Side-chain replacements in a minibinder against an Acinetobacter protein

The target is an antitoxin Xre/MbcA/ParS toxin-binding domain-containing protein from Acinetobacter.

Target sequence: MYQEAMTLPTTVLVKATSRIAEQLQLTQSELATILGVPEQEVLSLVHMDDLDPHTSEGKQALALVQLYQQLFKLAGGDFEVMRLFINSPNRYLDDQLPRRLIQTPQGFSKVIDLLERMRHI

Starting binder sequence: MSKLEKAFVKLVKKLRKEGVDINTEEGEEKLFFEFVSIYLTEEYEDYSGQEADAILKKLSKEAKNN

Modelled complex:
């Protein structure tokens, strides 16, 4: 009949987004703001195990995965260092919190640009 | 074996060469997100997310069992 939507593969993007939210301790409200969707839509997308990378919210989830990947590499895979970075005012970001910055398009770009520059040192 | 599967196998070999133990939480996280990076940002985005997740689950299990 079907369909293994519930018993088989979750999409990689949904799985990655959920792991990021868990590891960085993002609330559903914060994740919704990052993805540019209503909070209720986050619940719907996550439970359906499908987040299309060609949609607006999927493209934003892709960007979040890239930001997390750069932070993970920079922190040497240390989850505490990653959480410290996201939750600490950063001098190179005008003493703003990366956690707050990633919730706006301009702030998100600033954080990923900083992480990219730091990886090339 | 598909191109994406070959890419996963190459990634596992690379990580093991770097001394990463994929049976640890930290090593598995590294494997997962590096594979995600390959799938979502390289030439493999034509594979559905479900196909990529199936590859990840199957080949991660096989890699951990050696």

All structures and binding changes here are computed predictions, not laboratory measurements.

Round 1. How does the binder replacement G49S compare with the parent sequence, here the starting design?

Result: It probably binds about equally well, so the parent stays. Gly49, in binder helix 3, only grazes the target. Serine rests against target Pro9, Thr10 and Thr11 and hydrogen-bonds to the backbone of Thr11 and Val12, without evident benefit.

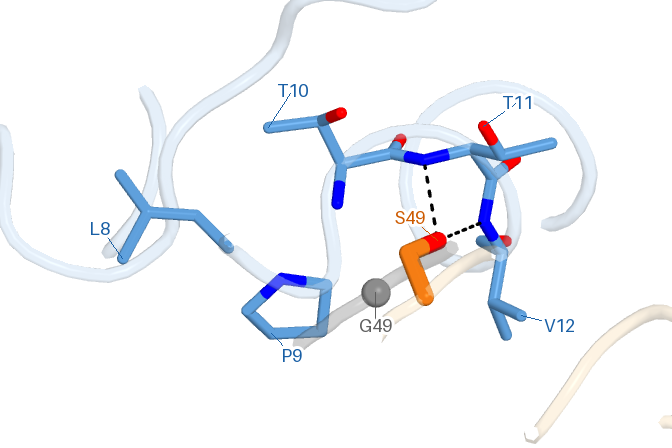
G49S, with the old residue gray, the new one orange and target residues Leu8 to Val12 blue. Throughout, dashed lines are the polar contacts of just the one model drawn; the text follows the consensus of the predictions, so the two can differ.

Round 2. Is E26A/L40A a gain or a loss for binding?

Result: A large predicted gain, making this the parent sequence. In binder helix 2, Glu26 touches target Gly77, which alanine only brushes, while Ala40 retains leucine's contact with target Leu62 and adds Pro53. Binder Phe32 and Tyr39 gain target Val12 and Pro53, respectively, and binder Ser37 hydrogen-bonds to target Gln69. Smaller side chains may let the helix settle better, though neither replacement can be credited alone.

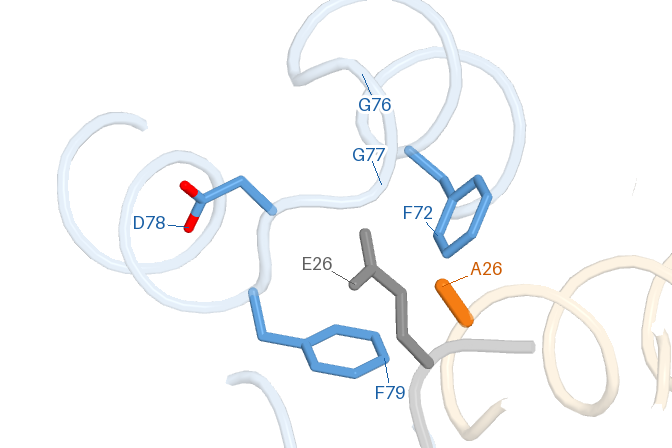
E26A beside target Phe72, Gly77 and Phe79.

Round 3. Does V36L/G49I bind less well than the parent sequence?

Result: Yes, it is predicted to be far worse, with no reliable placement. The parent's Val36, in helix 2, meets target Ala16 and Val65, and its Gly49 shares a backbone hydrogen bond with target Val12. Added bulk could crowd either site.

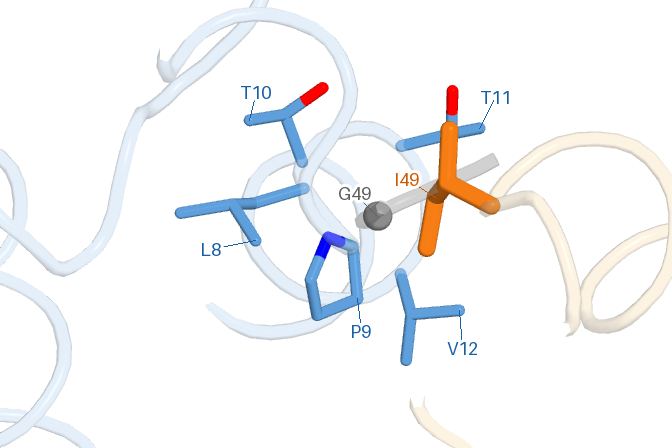
G49I with target Leu8 to Val12.

Round 4. Is there reason to worry about F33K/Y39L?

Result: Yes, predicted binding worsens sharply, and no convincing complex forms. In helix 2, the parent's Phe33 lies among target Ala16, Arg19, Ile20, Val65, Tyr68 and Gln69, while its Tyr39 covers target Val12 and Pro53. Burying lysine's charge in a largely nonpolar pocket is a plausible cause, but Y39L may contribute.

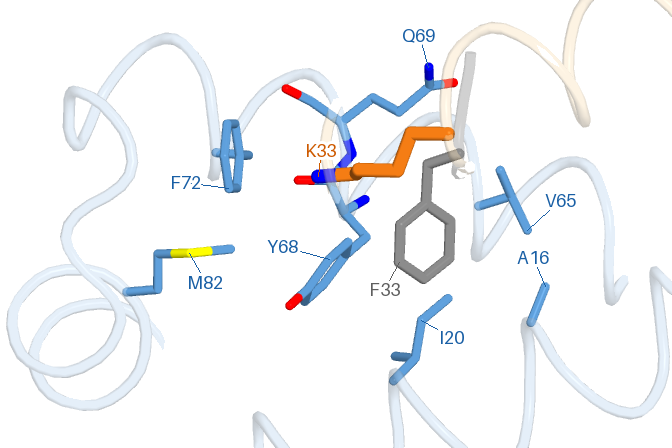
F33K overlaid on the parent's pose, with target Ala16, Ile20, Val65 and Tyr68.

Round 5. How does F33M compare with the parent sequence?

Result: It probably outperforms the parent and is carried forward. Methionine keeps most of the ring's contacts, though not target Val65 or the backbone hydrogen bond to Gln69. Target Arg19 switches its salt bridge from binder Glu28 to Glu25. A flexible nonpolar chain may fit this pocket more comfortably than a rigid ring.

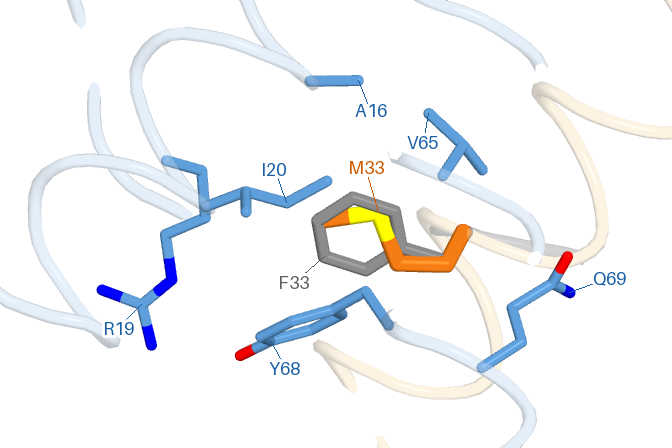
F33M among target Ala16, Arg19, Ile20 and Tyr68.

Round 6. Would E29D/L56Y help or hurt binding?

Result: It is predicted to help, and both replacements join the parent sequence. In binder helix 2, the shorter Asp29 preserves glutamate's salt bridge to target Arg19, hydrogen bond to Tyr68 and packing against Phe72 and Phe79. Binder position 56, in helix 3, goes from grazing target Val12 to grazing Arg19. Binder Glu28 takes back the salt bridge from Glu25, and Ala26 settles against target Phe72. The fit may be closer, but the replacements' effects cannot be separated.

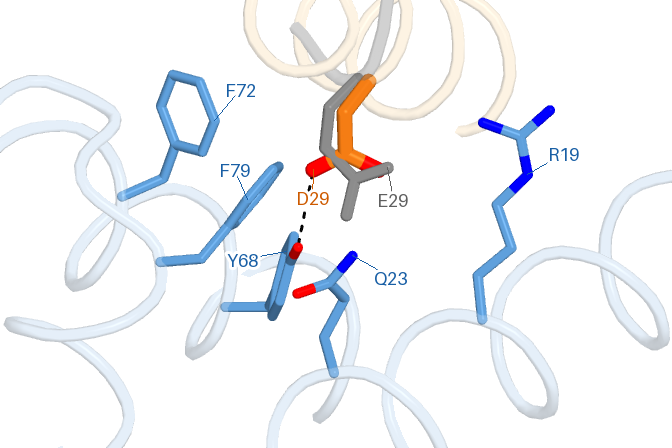
E29D with target Arg19, Tyr68, Phe72 and Phe79.

Round 7. Is A52L/D53F a poorer binder than the parent sequence?

Result: Yes, it is modelled as much poorer. In binder helix 3, Ala52 touches target Val12 and binder Asp53 forms a salt bridge with target Lys15. The variant docks differently, its leucine on target Phe79 and its phenylalanine on target Phe72, Gly76 and Gly77. Extra bulk or the lost charge may disfavor the original arrangement.

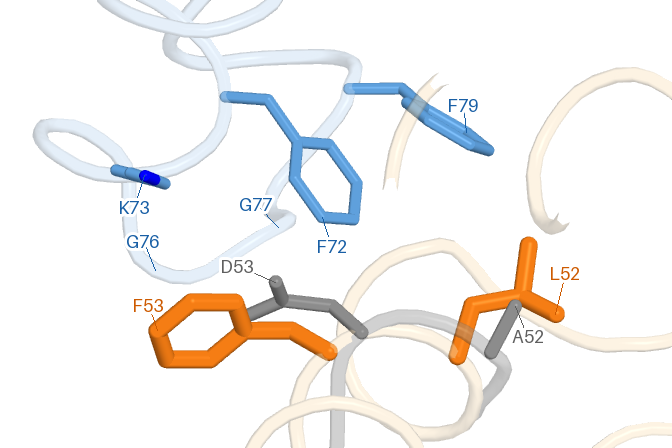
A52L/D53F near target Phe72 and Phe79, with the parent overlaid on the variant's pose.

Round 8. Should A26E/D53Y cause concern?

Result: Yes, binding is expected to fall steeply. The binder shifts: position 26 loses target Phe72 and finds no stable partner, while binder position 53 leaves target Lys15 for Phe72 and Gly76. The missing salt bridge is again a suspect, as is the restored glutamate.

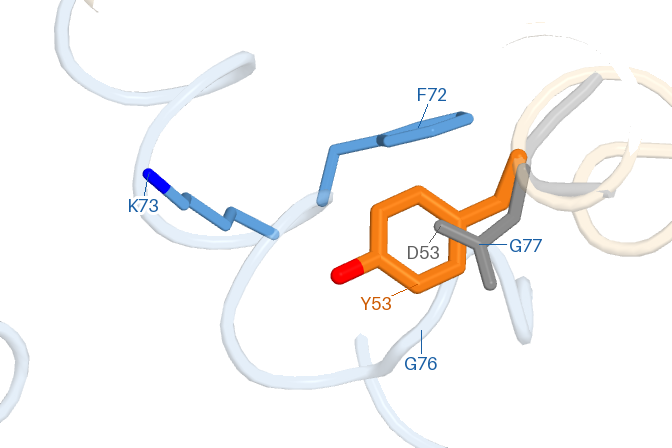
D53Y near target Phe72 and Gly76, with the parent overlaid on the variant's pose.

Round 9. How does A26E/G49L fare against the parent sequence?

Result: It probably underperforms by a wide margin, and its placement is uncertain. Glutamate puts a charge where binder Ala26 meets target Phe72, and leucine may obstruct binder Gly49's backbone approach to target Val12. Either could be responsible.

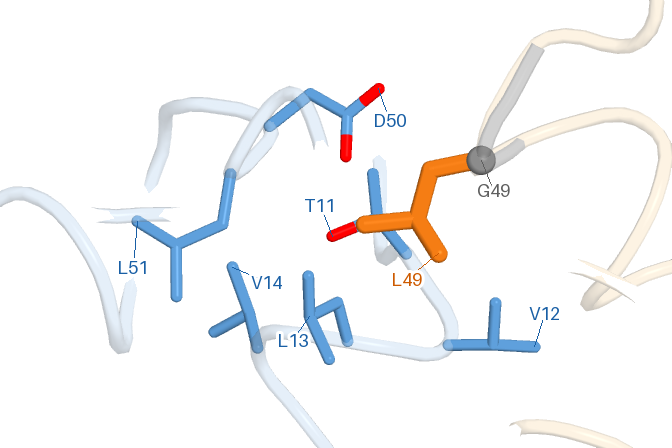
G49L overlaid on the parent's pose, with target Thr11 to Val14.

Round 10. Does D29Q/M33Q bring a gain or a loss?

Result: A large predicted loss, leaving no dependable bound structure. Neutral glutamine cannot reproduce binder Asp29's salt bridge to target Arg19, and at binder position 33 it brings a polar amide to the pocket around target Ile20 and Val65.

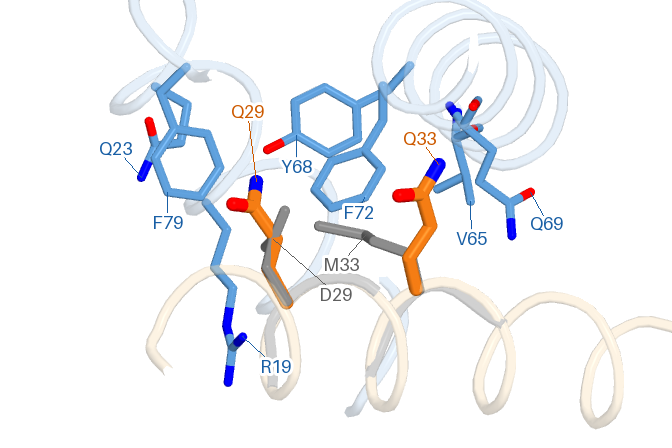
D29Q/M33Q overlaid on the parent's pose, with target Arg19, Val65 and Tyr68.

Round 11. Is A26V worse at binding than the parent sequence?

Result: No, it is predicted to be about equivalent, and alanine stays. Valine keeps target Phe72 and also reaches Gly77 and Phe79. This site appears to accept a slightly larger nonpolar group without rewarding it.

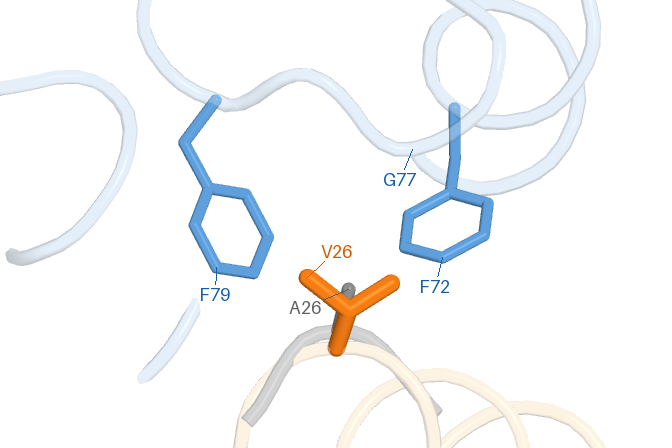
A26V beside target Phe72, Gly77 and Phe79.

Round 12. Does E45M/A52S put binding at risk?

Result: Yes, binding is predicted to worsen. In a binder loop, Met45 leans on target His54, which glutamate hardly reaches. Binder Ser52 still meets target Val12, but binder Asp29 loses target Phe72. A hydroxyl may suit Val12 less than alanine's methyl does, though the contacts do not settle the cause.

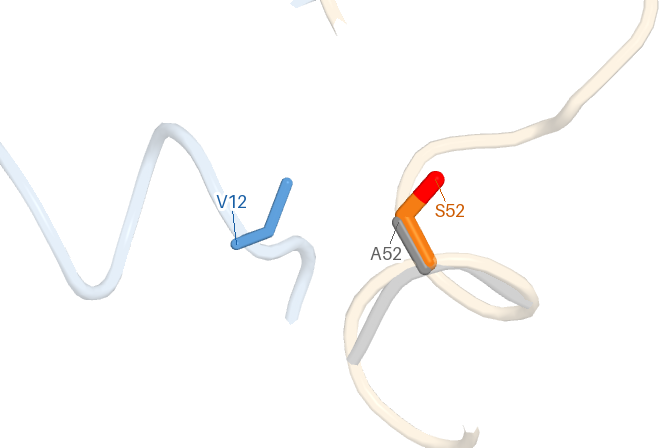
A52S beside target Val12.

Round 13. How does M33Q alone compare with the parent sequence?

Result: It probably binds far less well, with no trustworthy pose. Glutamine resembles methionine in size, so its polarity is the likely problem among target Ala16, Ile20 and Val65. This fits the pattern at binder position 33, where phenylalanine is accommodated and the lysine-bearing variant is not.

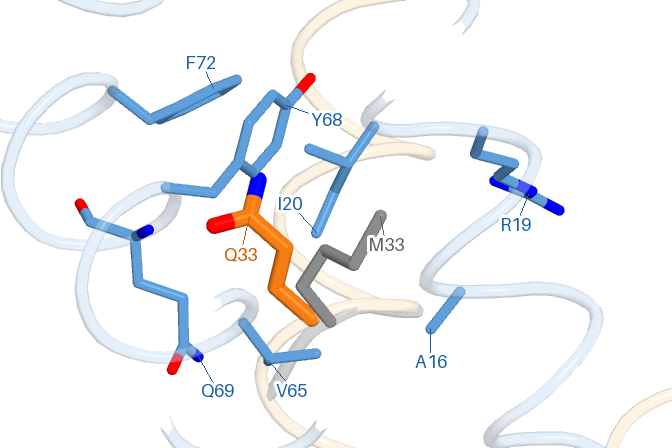
M33Q overlaid on the parent's pose, with target Ala16, Ile20 and Val65.

Round 14. Would V36Y be a gain or a loss?

Result: A large computed loss, and the binder cannot be placed with confidence. Binder Val36 nestles against target Val12 and Ala16, where a tyrosine ring presumably lacks room. Crowding could also explain the earlier variant containing V36L.

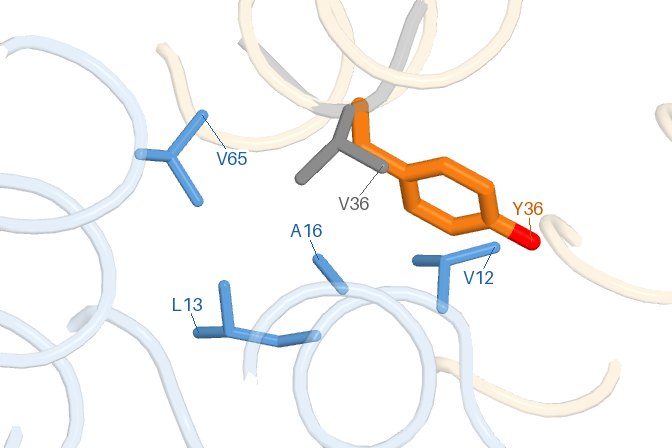
V36Y overlaid on the parent's pose, with target Val12, Leu13, Ala16 and Val65.

Round 15. Does F32R/D53Y bind more weakly than the parent sequence?

Result: Yes, it is expected to be far weaker. Binder Phe32, in helix 2, spans target Val12, Lys15, Ala16 and Arg19, whose positive charges may repel arginine. In an altered pose, binder Arg32 hydrogen-bonds to target Gln69 but lies near the positive Lys73 and Arg119. Binder position 53 again trades target Lys15 for Phe72 and Gly76, so both replacements may matter.

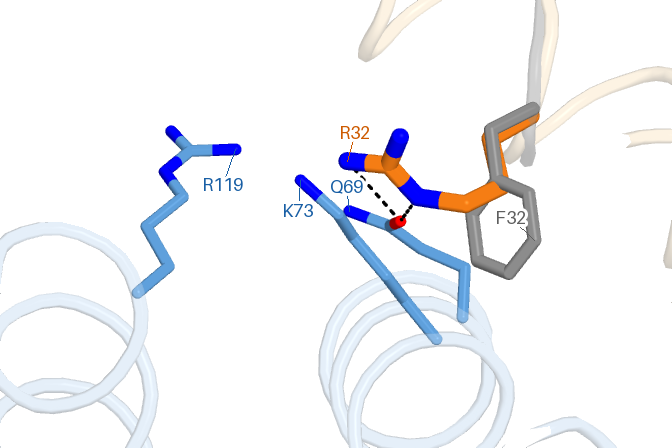
F32R near target Gln69, Lys73 and Arg119, with the parent overlaid on the variant's pose.

Round 16. Is Y39H anything to worry about?

Result: No, predicted binding hardly changes, and the parent sequence stays. Histidine keeps tyrosine's contact with target Val12 but loses Pro53, suggesting that a smaller ring suffices.

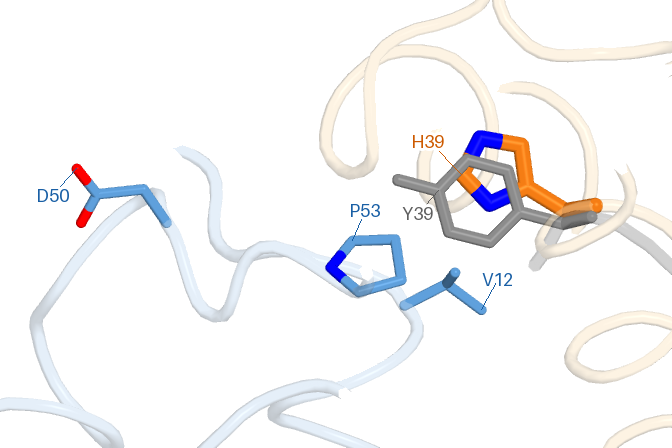
Y39H with target Val12, Asp50 and Pro53.

The best design overall is that of round 6, carrying E26A/E29D/F33M/L40A/L56Y. It has a confidently modelled interface and is predicted to bind far better than the start.

Final binder sequence: MSKLEKAFVKLVKKLRKEGVDINTEAGEDKLFMEFVSIYATEEYEDYSGQEADAIYKKLSKEAKNN

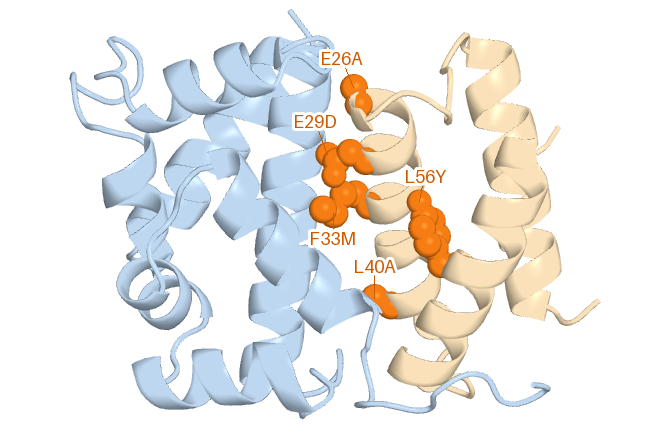
The final complex, with the target pale blue, the binder pale orange and side chains differing from the start as orange spheres.

The predictions favor a nonpolar face on binder helix 2: Phe32, a flexible Met33 and a compact Val36, together covering target Val12, Ala16, Ile20 and Val65. Around it, binder Glu28 and Asp29 pair with target Arg19, binder Asp53 pairs with target Lys15, and binder Asp29 and Ser37 hydrogen-bond to target Tyr68 and Gln69, respectively. Small residues appear to suit binder positions 26, 40, 49 and 52, while position 39 accepts tyrosine or histidine.

The clearest things to avoid in the binder are a polar side chain at 33 and a large ring at 36. On evidence from paired replacements only, the predictions also disfavor glutamate at 26, arginine at 32, bulk at 49 or 52, and an aromatic ring in place of the acid at 53.